Minibinder variants against an NADPH-dependent FMN reductase-like protein

An exposed strand edge flanked by charged helices poses a mixed chemical problem: a binder must pair with backbone groups, cover nonpolar side chains and accommodate the charges around them. Here that surface belongs to a bacterial NADPH-dependent FMN reductase-like domain-containing protein, and its partner is a 74-residue minibinder. All structures and binding effects below, however plausible, are computed rather than measured.

Target sequence: MQVSVVIGNPNPGGRTTRLAEATAKHAVEAIGASDRAVIELIELASVAGRLFSWEDEELAALNQSVANSQLIISACPVYKASYTGLLKAFLDRYGNNGLADTVALPVMMGAAPHHALAVETHFRPLLIELGATVPTRGLYVLESQMDDLDAVVGGFMETAGPLLARAIGI

Starting binder: SHAIKPSVMAQINAAAENKSLTAKQKRKAILQILADANLGGKFKVKAYAPGDDKGVEDDDIDDDPVIYRVIMNA

Predicted complex (target, then binder):
């Protein structure tokens, strides 16, 4: 089972990456795919300077690999009460329905409790516009919760896991 | 920066789906697929057991279910 973890943080290897990795691991376990899942980790920071090069074949291959995955875990910090420009630049490379037949889980991290709906008001509609199935609520995690990720993400997966499994067809 | 082509990812997924392979054999097959695609050394392949705050090293992999994670080297 192909899983893509797409991280839209300009600062690679940080807390957003740890959150996205924990989310992907818990999702795979919750849907019963631990014996056959392959997670591709994609830090968009590593390709940031090329995202507006529309003829870049390696970036086109990356976009297509994500579009071929059964599950997309897409994560970014809250910037300006929304997703990052880095994430949007990657997603802007898709055509109409470019994420059709995928299941996506939007994930955001922020410092402020009042941004808890950014994942629902901005990130979810973006993935749906591209044709992804988003069967769950998005995951919003406070920076103060980073020492408790297994409990937070595990708790989220108690309800989200069955929905993901049904949408993927497991 | 490097990207794994969809055809290479399809081979990696086929190796991971192969119930005839042990966890060590799956990891070895994925590494070989990456090497054959001229991506050897450009990606890490880690195996994660359930409860995985860290990867399971090759010497520690048994036949328990593991998650394979493909990470581009910095």
């Amino acid at each position: 089972m192909q899983v893509s973890v797409v991280i839209g943080n300009p600062n690679p290897g940080g807390r957003t990456t740890r959150l996205a990795e924990a989310t992907a691991k818990h999702a795979v376990e919750a849907i019963g795919a631990s014996d056959r899942a392959v997670i591709e980790l994609i830090e968009l920071a590593s390709v940031a300077g090329r995202l507006f090069s529309w003829e870049d074949e390696e970036l086109a291959a990356l976009n297509q690999s994500v579009a071929n995955s059964q599950l997309i875990i897409s994560a970014c910090p809250v910037y300006k009460a929304s997703y990052t420009g880095l994430l949007k630049a990657f997603l802007d490379r898709y055509g109409n329905n470019g994420l059709a037949d995928t299941v996506a889980l939007p994930v955001m991290m922020g410092a402020a409790p009042h941004h808890a709906l950014a994942v629902e008001t901005h990130f979810r509609p973006l993935l749906i516009e591209l044709g992804a199935t988003v069967p769950t609520r998005g995951l919003y995690v406070l920076e103060s919760q980073m020492d408790d990720l297994d409990a937070v993400v595990g708790g989220f997966m108690e309800t989200a896991g069955p929905l993901l499994a049904r949408a993927i067809g497991i | 920066s490097h990207a794994i082509k969809p055809s290479v990812m399809a081979q990696i997924n086929a190796a991971a789906e192969n119930k005839s392979l042990t966890a060590k054999q799956k990891r070895k097959a994925i590494l070989q697929i990456l090497a054959d695609a001229n991506l050897g050394g450009k990606f890490k392949v880690k195996a994660y057991a359930p409860g995985d705050d860290k990867g399971v090293e090759d010497d520690d992999i048994d036949d328990d279910p593991v998650i394979y994670r493909v990470i581009m080297n910095a």

In the starting model, Tyr68 and Val70 of the binder's second strand form backbone hydrogen bonds with target Ala37, Ile39 and Leu41, and the binder's first helix lies alongside. Each variant is compared with the baseline, the best design up to that point.

Introduced into the binder, Ile67Lys gives a predicted affinity that is severely compromised. Ile67, on the second strand, rests against target Lys25, Val28, Ser34 and Ile39, whereas the lysine variant cannot be placed reliably. A charge is probably costly among these partly nonpolar neighbours, one of them already positive. The starting design remains the baseline.

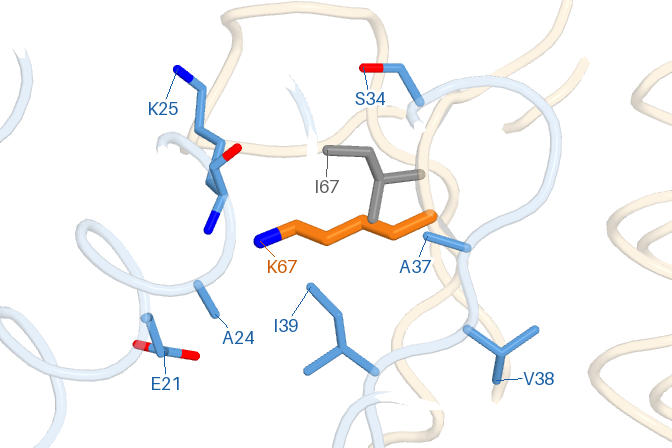
Ile67Lys, overlaid on the earlier pose near target Lys25, Ser34 and Ile39, with the old side chain gray, the new one orange and target residues blue. Dashes in these pictures mark polar contacts in a single prediction; the text counts only contacts that most of the models share.

Introducing Asp52Pro and Asp53Glu is expected to lower binding. In this binder loop, Pro52 turns a marginal contact with target Lys25 into a backbone hydrogen bond. Glu53 bonds to the backbone of target Asp150 but keeps a negative charge beside that acid, and binder Pro65 loses contact with target Ser34. The new bonds apparently do not repay the cost of altering the loop, and neither mutation is kept.

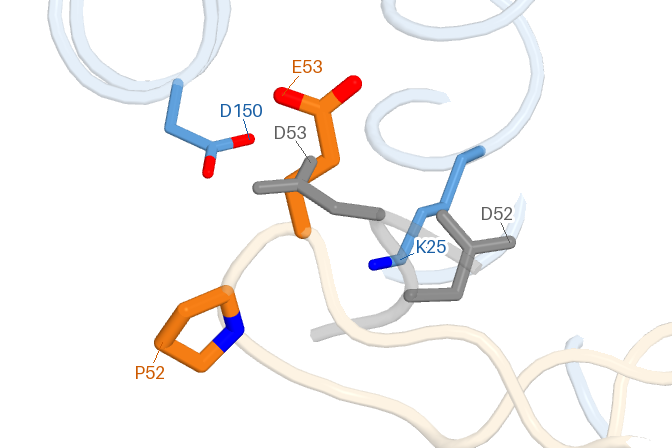
Asp52Pro and Asp53Glu beside target Lys25 and Asp150.

The modelled interface after Glu17Trp is much less stable. Glu17, on the first helix, hydrogen-bonds to the backbone of target Met1 and forms a salt bridge with target Arg36 while lying against it. With tryptophan, no dependable binding mode emerges. The indole cannot pair with the charge and, perhaps more importantly, may be too bulky here. Glu17 stays.

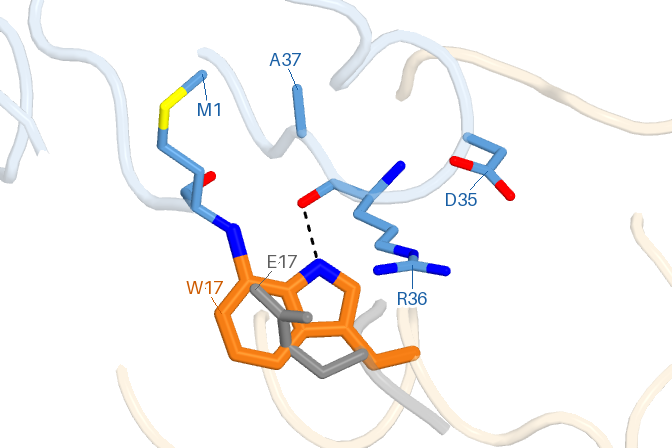
Glu17Trp near target Met1, Asp35 and Arg36.

If Ile71Lys is introduced, binding is predicted to improve. Both side chains at this second-strand position lie against target Leu41, so the methylenes of lysine seem an adequate substitute for isoleucine, and its amine may suit the nearby target Glu43. Elsewhere, binder His2 gains hydrogen bonds to target Arg50 and Glu58, and binder Arg69 reaches Leu41. This variant becomes the baseline.

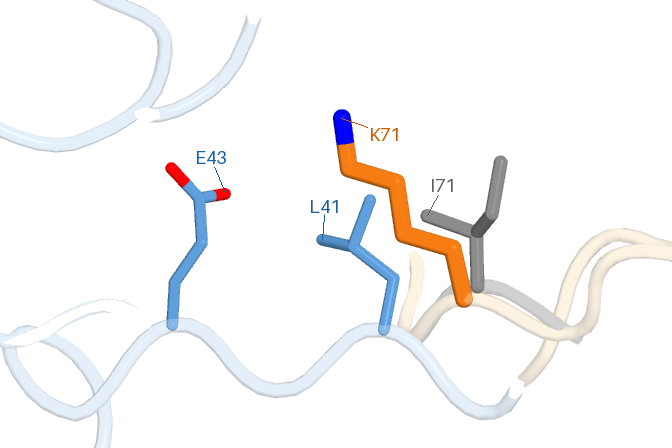
Ile71Lys beside target Leu41 and Glu43.

Introduced into the baseline, Tyr48Arg produces a large loss in computed binding. Tyr48, on the first strand, leans on target Lys25, while the arginine variant has no well-defined position on the target. An aromatic ring can cover a lysine's aliphatic stem, whereas a second positive charge would plausibly repel its tip. Tyrosine is retained.

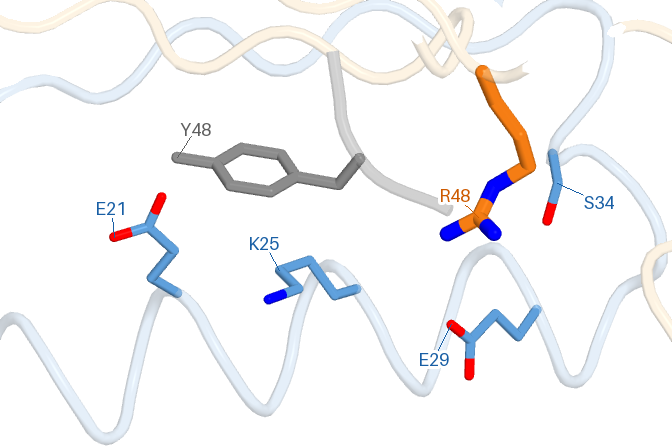
Tyr48Arg, overlaid on the earlier pose near target Glu21, Lys25 and Glu29.

Ile12Arg with Lys71Arg makes a far worse predicted binder. Ile12, on the first helix, covers target Val38, and Lys71 contacts target Leu41, but the contacts of the double mutant are uncertain. Forcing a charge against valine seems more disruptive than exchanging one basic residue for another, although this variant cannot separate the two effects. Both mutations are dropped.

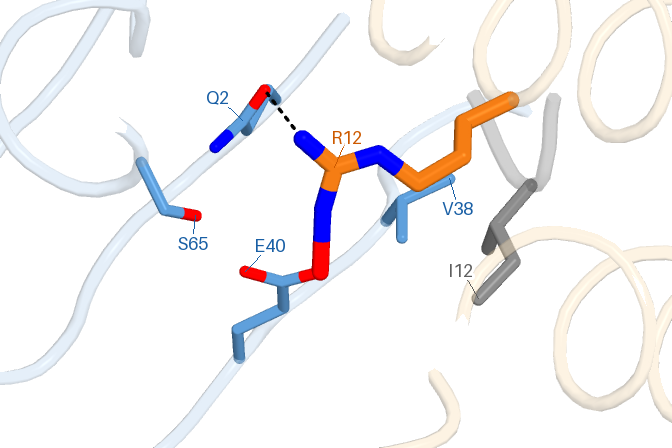
Ile12Arg near target Gln2, Val38 and Glu40.

Gly51Asp gives a predicted affinity that is greatly reduced. The backbone of this loop glycine hydrogen-bonds to target Glu29, whereas aspartate only grazes target Lys25. The lost bond need not be the main cause: aspartate brings negative charge toward Glu29 and may restrict a loop conformation that glycine adopts easily. The baseline is unchanged.

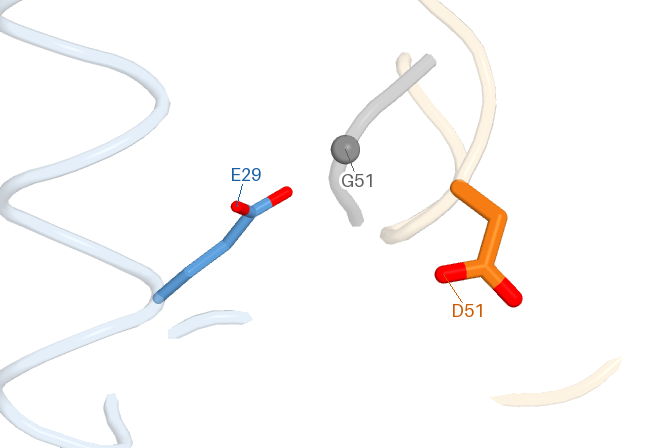
Gly51Asp beside target Glu29.

Introducing Glu17Asp and Arg69Phe is expected to leave binding about as it was. The shorter Asp17 gives up the hydrogen bond to target Met1 and the salt bridge to Arg36, scarcely reaching either. On the second strand, Phe69 loses a salt bridge to target Glu21 but lies across Glu21, Ala24, Ile39 and Leu41. Binder Ser1 replaces His2 in bonding to target Arg50, and His2 also releases target Glu58. Added packing may offset the lost polar contacts, but neither mutation is carried forward.

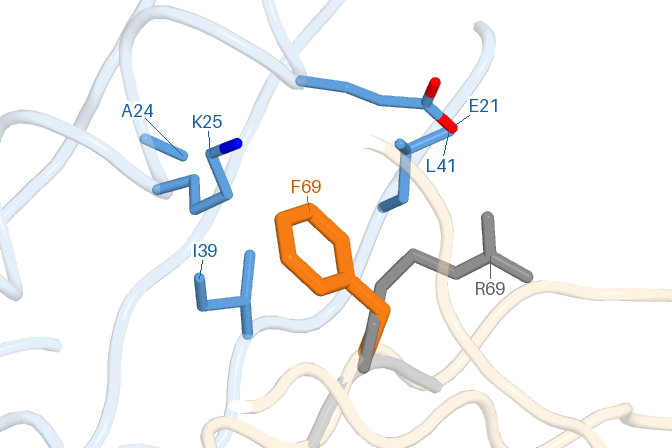
Arg69Phe among target Glu21, Ala24, Ile39 and Leu41.

After Ile12His, the interface is predicted to be far less stable. The baseline sets Ile12 against target Val38, and histidine yields no convincing complex. This time position 12 changes alone, which suggests that the valine needs an aliphatic partner and is poorly served by a flat, polar ring. Ile12 stays.

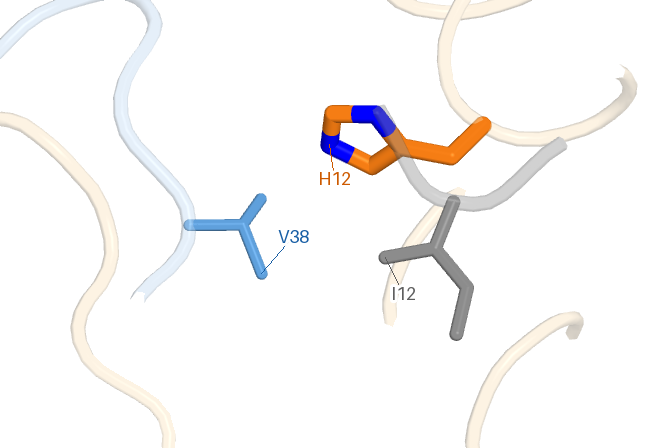
Ile12His, overlaid on the earlier pose beside target Val38.

If Asn13Lys and Pro65Asn are introduced, computed binding weakens sharply. In the baseline, Asn13 of the first helix meets target Gln2, and Pro65, in the loop before the second strand, sits against target Ser34 and Asp35. The variant's placement is unresolved. Lysine may be too long for its site, or losing proline may loosen the approach to the strand. Neither is adopted.

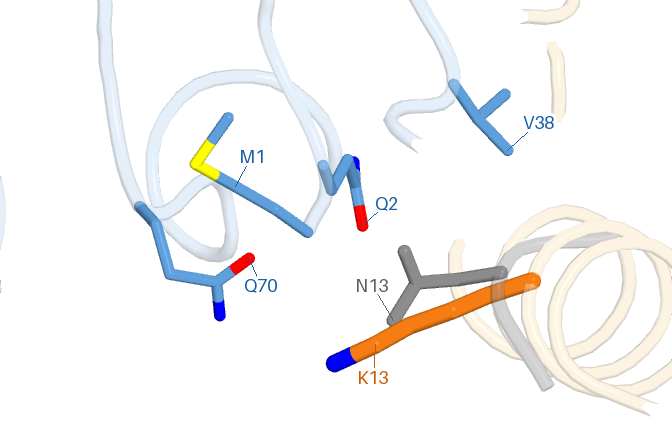
Asn13Lys near target Met1, Gln2 and Val38.

Introduced into the baseline, Ala3Lys produces a large predicted loss in binding. Ala3, in the binder's N-terminal loop, touches target Glu58 and Leu62, and no trustworthy arrangement is found with lysine. The neighbouring acid might seem to invite a positive charge, so the contacts do not readily explain the result, though the amine may be unwelcome near Leu62. The mutation is discarded.

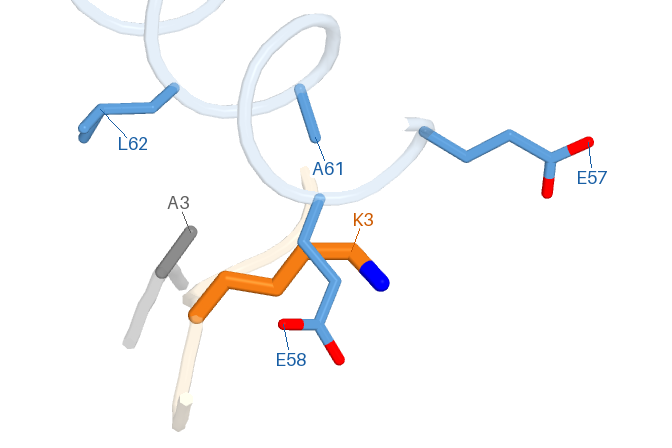
Ala3Lys near target Glu57, Glu58 and Leu62.

Asn13Val makes a far better predicted binder. Where asparagine contacts target Gln2, valine lies against both Met1 and Gln2. Binder Tyr48 and Val70 also gain contact with target Glu21 and Glu40, respectively. The improvement comes despite the loss of the Glu17 salt bridge to target Arg36 and of the hydrogen bonds from binder His2 to target Arg50 and from binder Gly51 to target Glu29. A compact nonpolar side chain probably seats the helix better and is cheaper to remove from water than an amide or amine. Val13 joins Lys71 in the baseline.

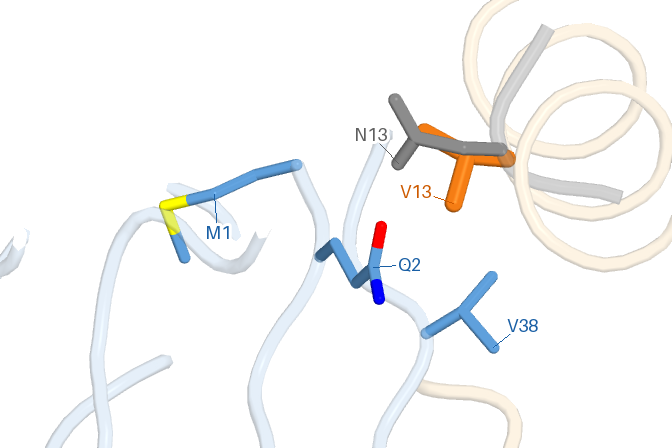
Asn13Val beside target Met1, Gln2 and Val38.

Met72Leu gives a computed affinity that is essentially conserved. Met72, on the second strand, only brushes target Ser46, and leucine is similarly peripheral to Leu41 and Ser46. Binder Val70 loses its contact with target Glu40. Position 72 appears to contribute little with either side chain, and methionine is retained.

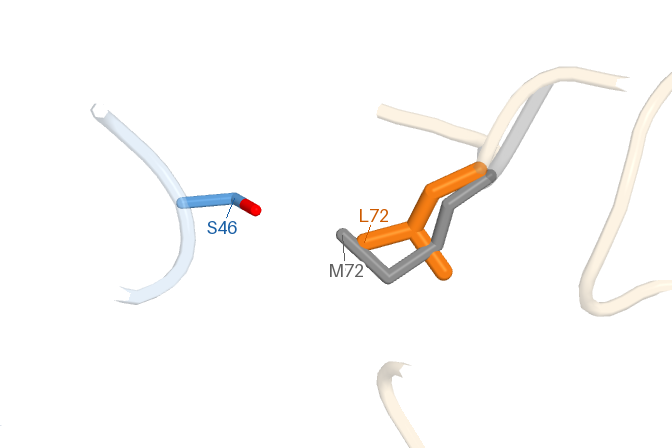
Met72Leu near target Ser46.

Introducing Ala3Ile and Asp53Asn is expected to raise binding. Ala3 now touches only target Glu58, whereas isoleucine extends to Leu59 and Leu62 as well. Asn53 trades a salt bridge with target Lys25 for a hydrogen bond and stays against target Asp150 without the like charge. Binder Ser1 and Pro6 gain contact with target Ser46 and Ser65, respectively, while Val70 parts from target Glu40. Better nonpolar coverage and relief of repulsion are both plausible causes, and their shares are unknown. Both mutations enter the baseline.

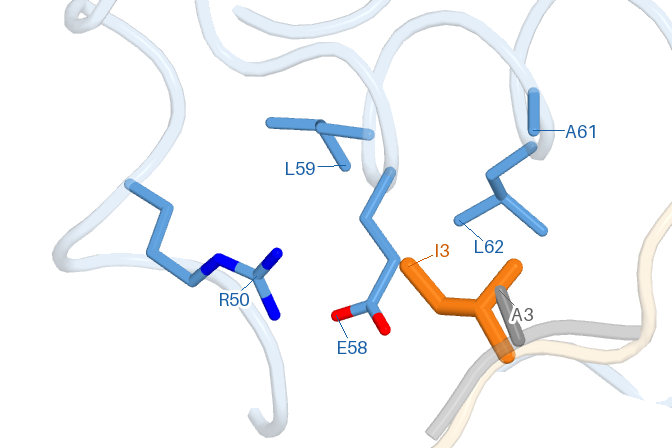
Ala3Ile among target Glu58, Leu59 and Leu62.

The modelled interface after Ser1Gly and Tyr48Val is much less stable. At the binder's N-terminus, glycine still bonds to target Arg50, through its backbone, but loses contact with Ser46. Val48 stays against target Lys25 but lacks tyrosine's packing and hydrogen bond with Glu21. That glutamate also loses its salt bridge with binder Lys46 and its packing with Arg69, and binder Asn53 leaves target Asp150. New backbone bonds from binder Gly51 and Val66 to target Glu29 and Ser34 do not compensate. Disruption around Glu21 is a likely cause, though neither mutation is tested alone, and both are dropped.

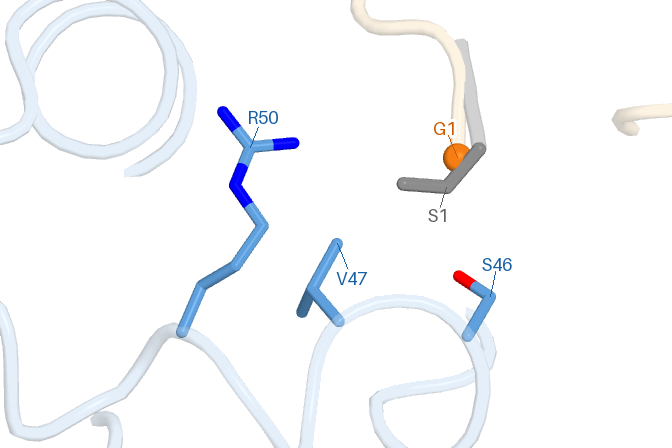
Ser1Gly near target Ser46, Val47 and Arg50.

If Gly51Asp and Pro65Gly are introduced, predicted binding weakens greatly. Residue 51 makes only glancing contact before and after, while Gly65 largely gives up proline's contact with target Ser34 and Asp35. Binder Val66 gains a backbone bond to Ser34, but Lys46 and Tyr48 lose their interactions with target Glu21. Because Gly51Asp alone is strongly unfavourable in an earlier baseline, it may account for much of this loss, perhaps by reshaping the loop. The baseline stands.

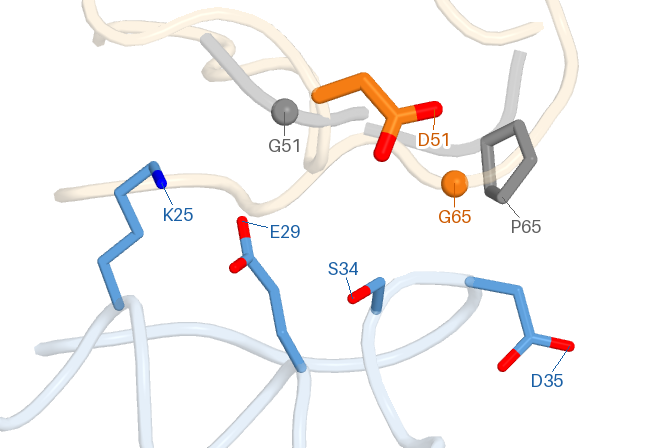
Gly51Asp and Pro65Gly with target Lys25, Glu29, Ser34 and Asp35.

The best design overall carries Ala3Ile, Asn13Val, Asp53Asn and Ile71Lys, and is predicted to bind far better than the start. In its confidently modelled interface, Val13 also touches target Val38, and Lys71 forms a salt bridge with target Glu43.

Final binder: SHIIKPSVMAQIVAAAENKSLTAKQKRKAILQILADANLGGKFKVKAYAPGDNKGVEDDDIDDDPVIYRVKMNA

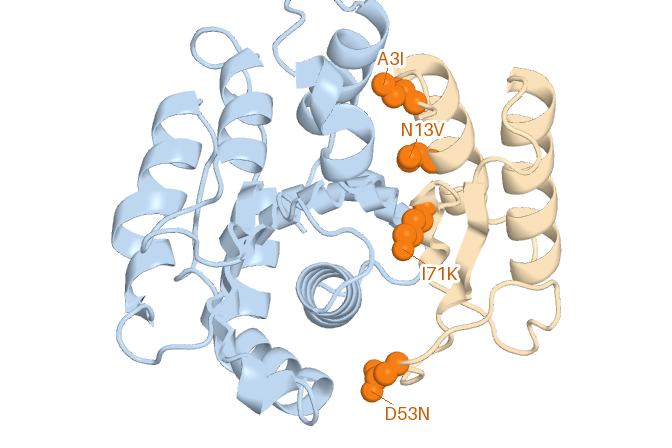
The whole final complex, with the target pale blue, the binder pale orange and side chains that differ from the start as orange spheres.

For this target, the predictions favour a binder that pairs its backbone at positions 68 and 70 with the exposed strand and surrounds that pairing with aliphatic side chains: Ile67 against target Val28 and Ile39, Ile12 against Val38, and Val13 against Met1, Gln2 and Val38. Around this core they favour Lys71 between target Leu41 and Glu43, and Tyr48 beside target Glu21 and Lys25, supported by binder Lys46. Ile3 on the target's leucines and neutral Asn53 beside its Asp150 are favoured as a pair. Gly51 is best preserved, as is Pro65 on weaker evidence. Leucine is tolerated at position 72, as are Asp17 and Phe69 together.

The models disfavour lysine at positions 3 and 67, arginine at 48, histidine at 12, tryptophan at 17 and aspartate at 51. Long basic residues at 12 and 13 are also suspect, though tested only in pairs. Despite the many acids on this surface, added positive charge is predicted to help only at position 71, where the side chain keeps its nonpolar contact and can still reach a carboxylate.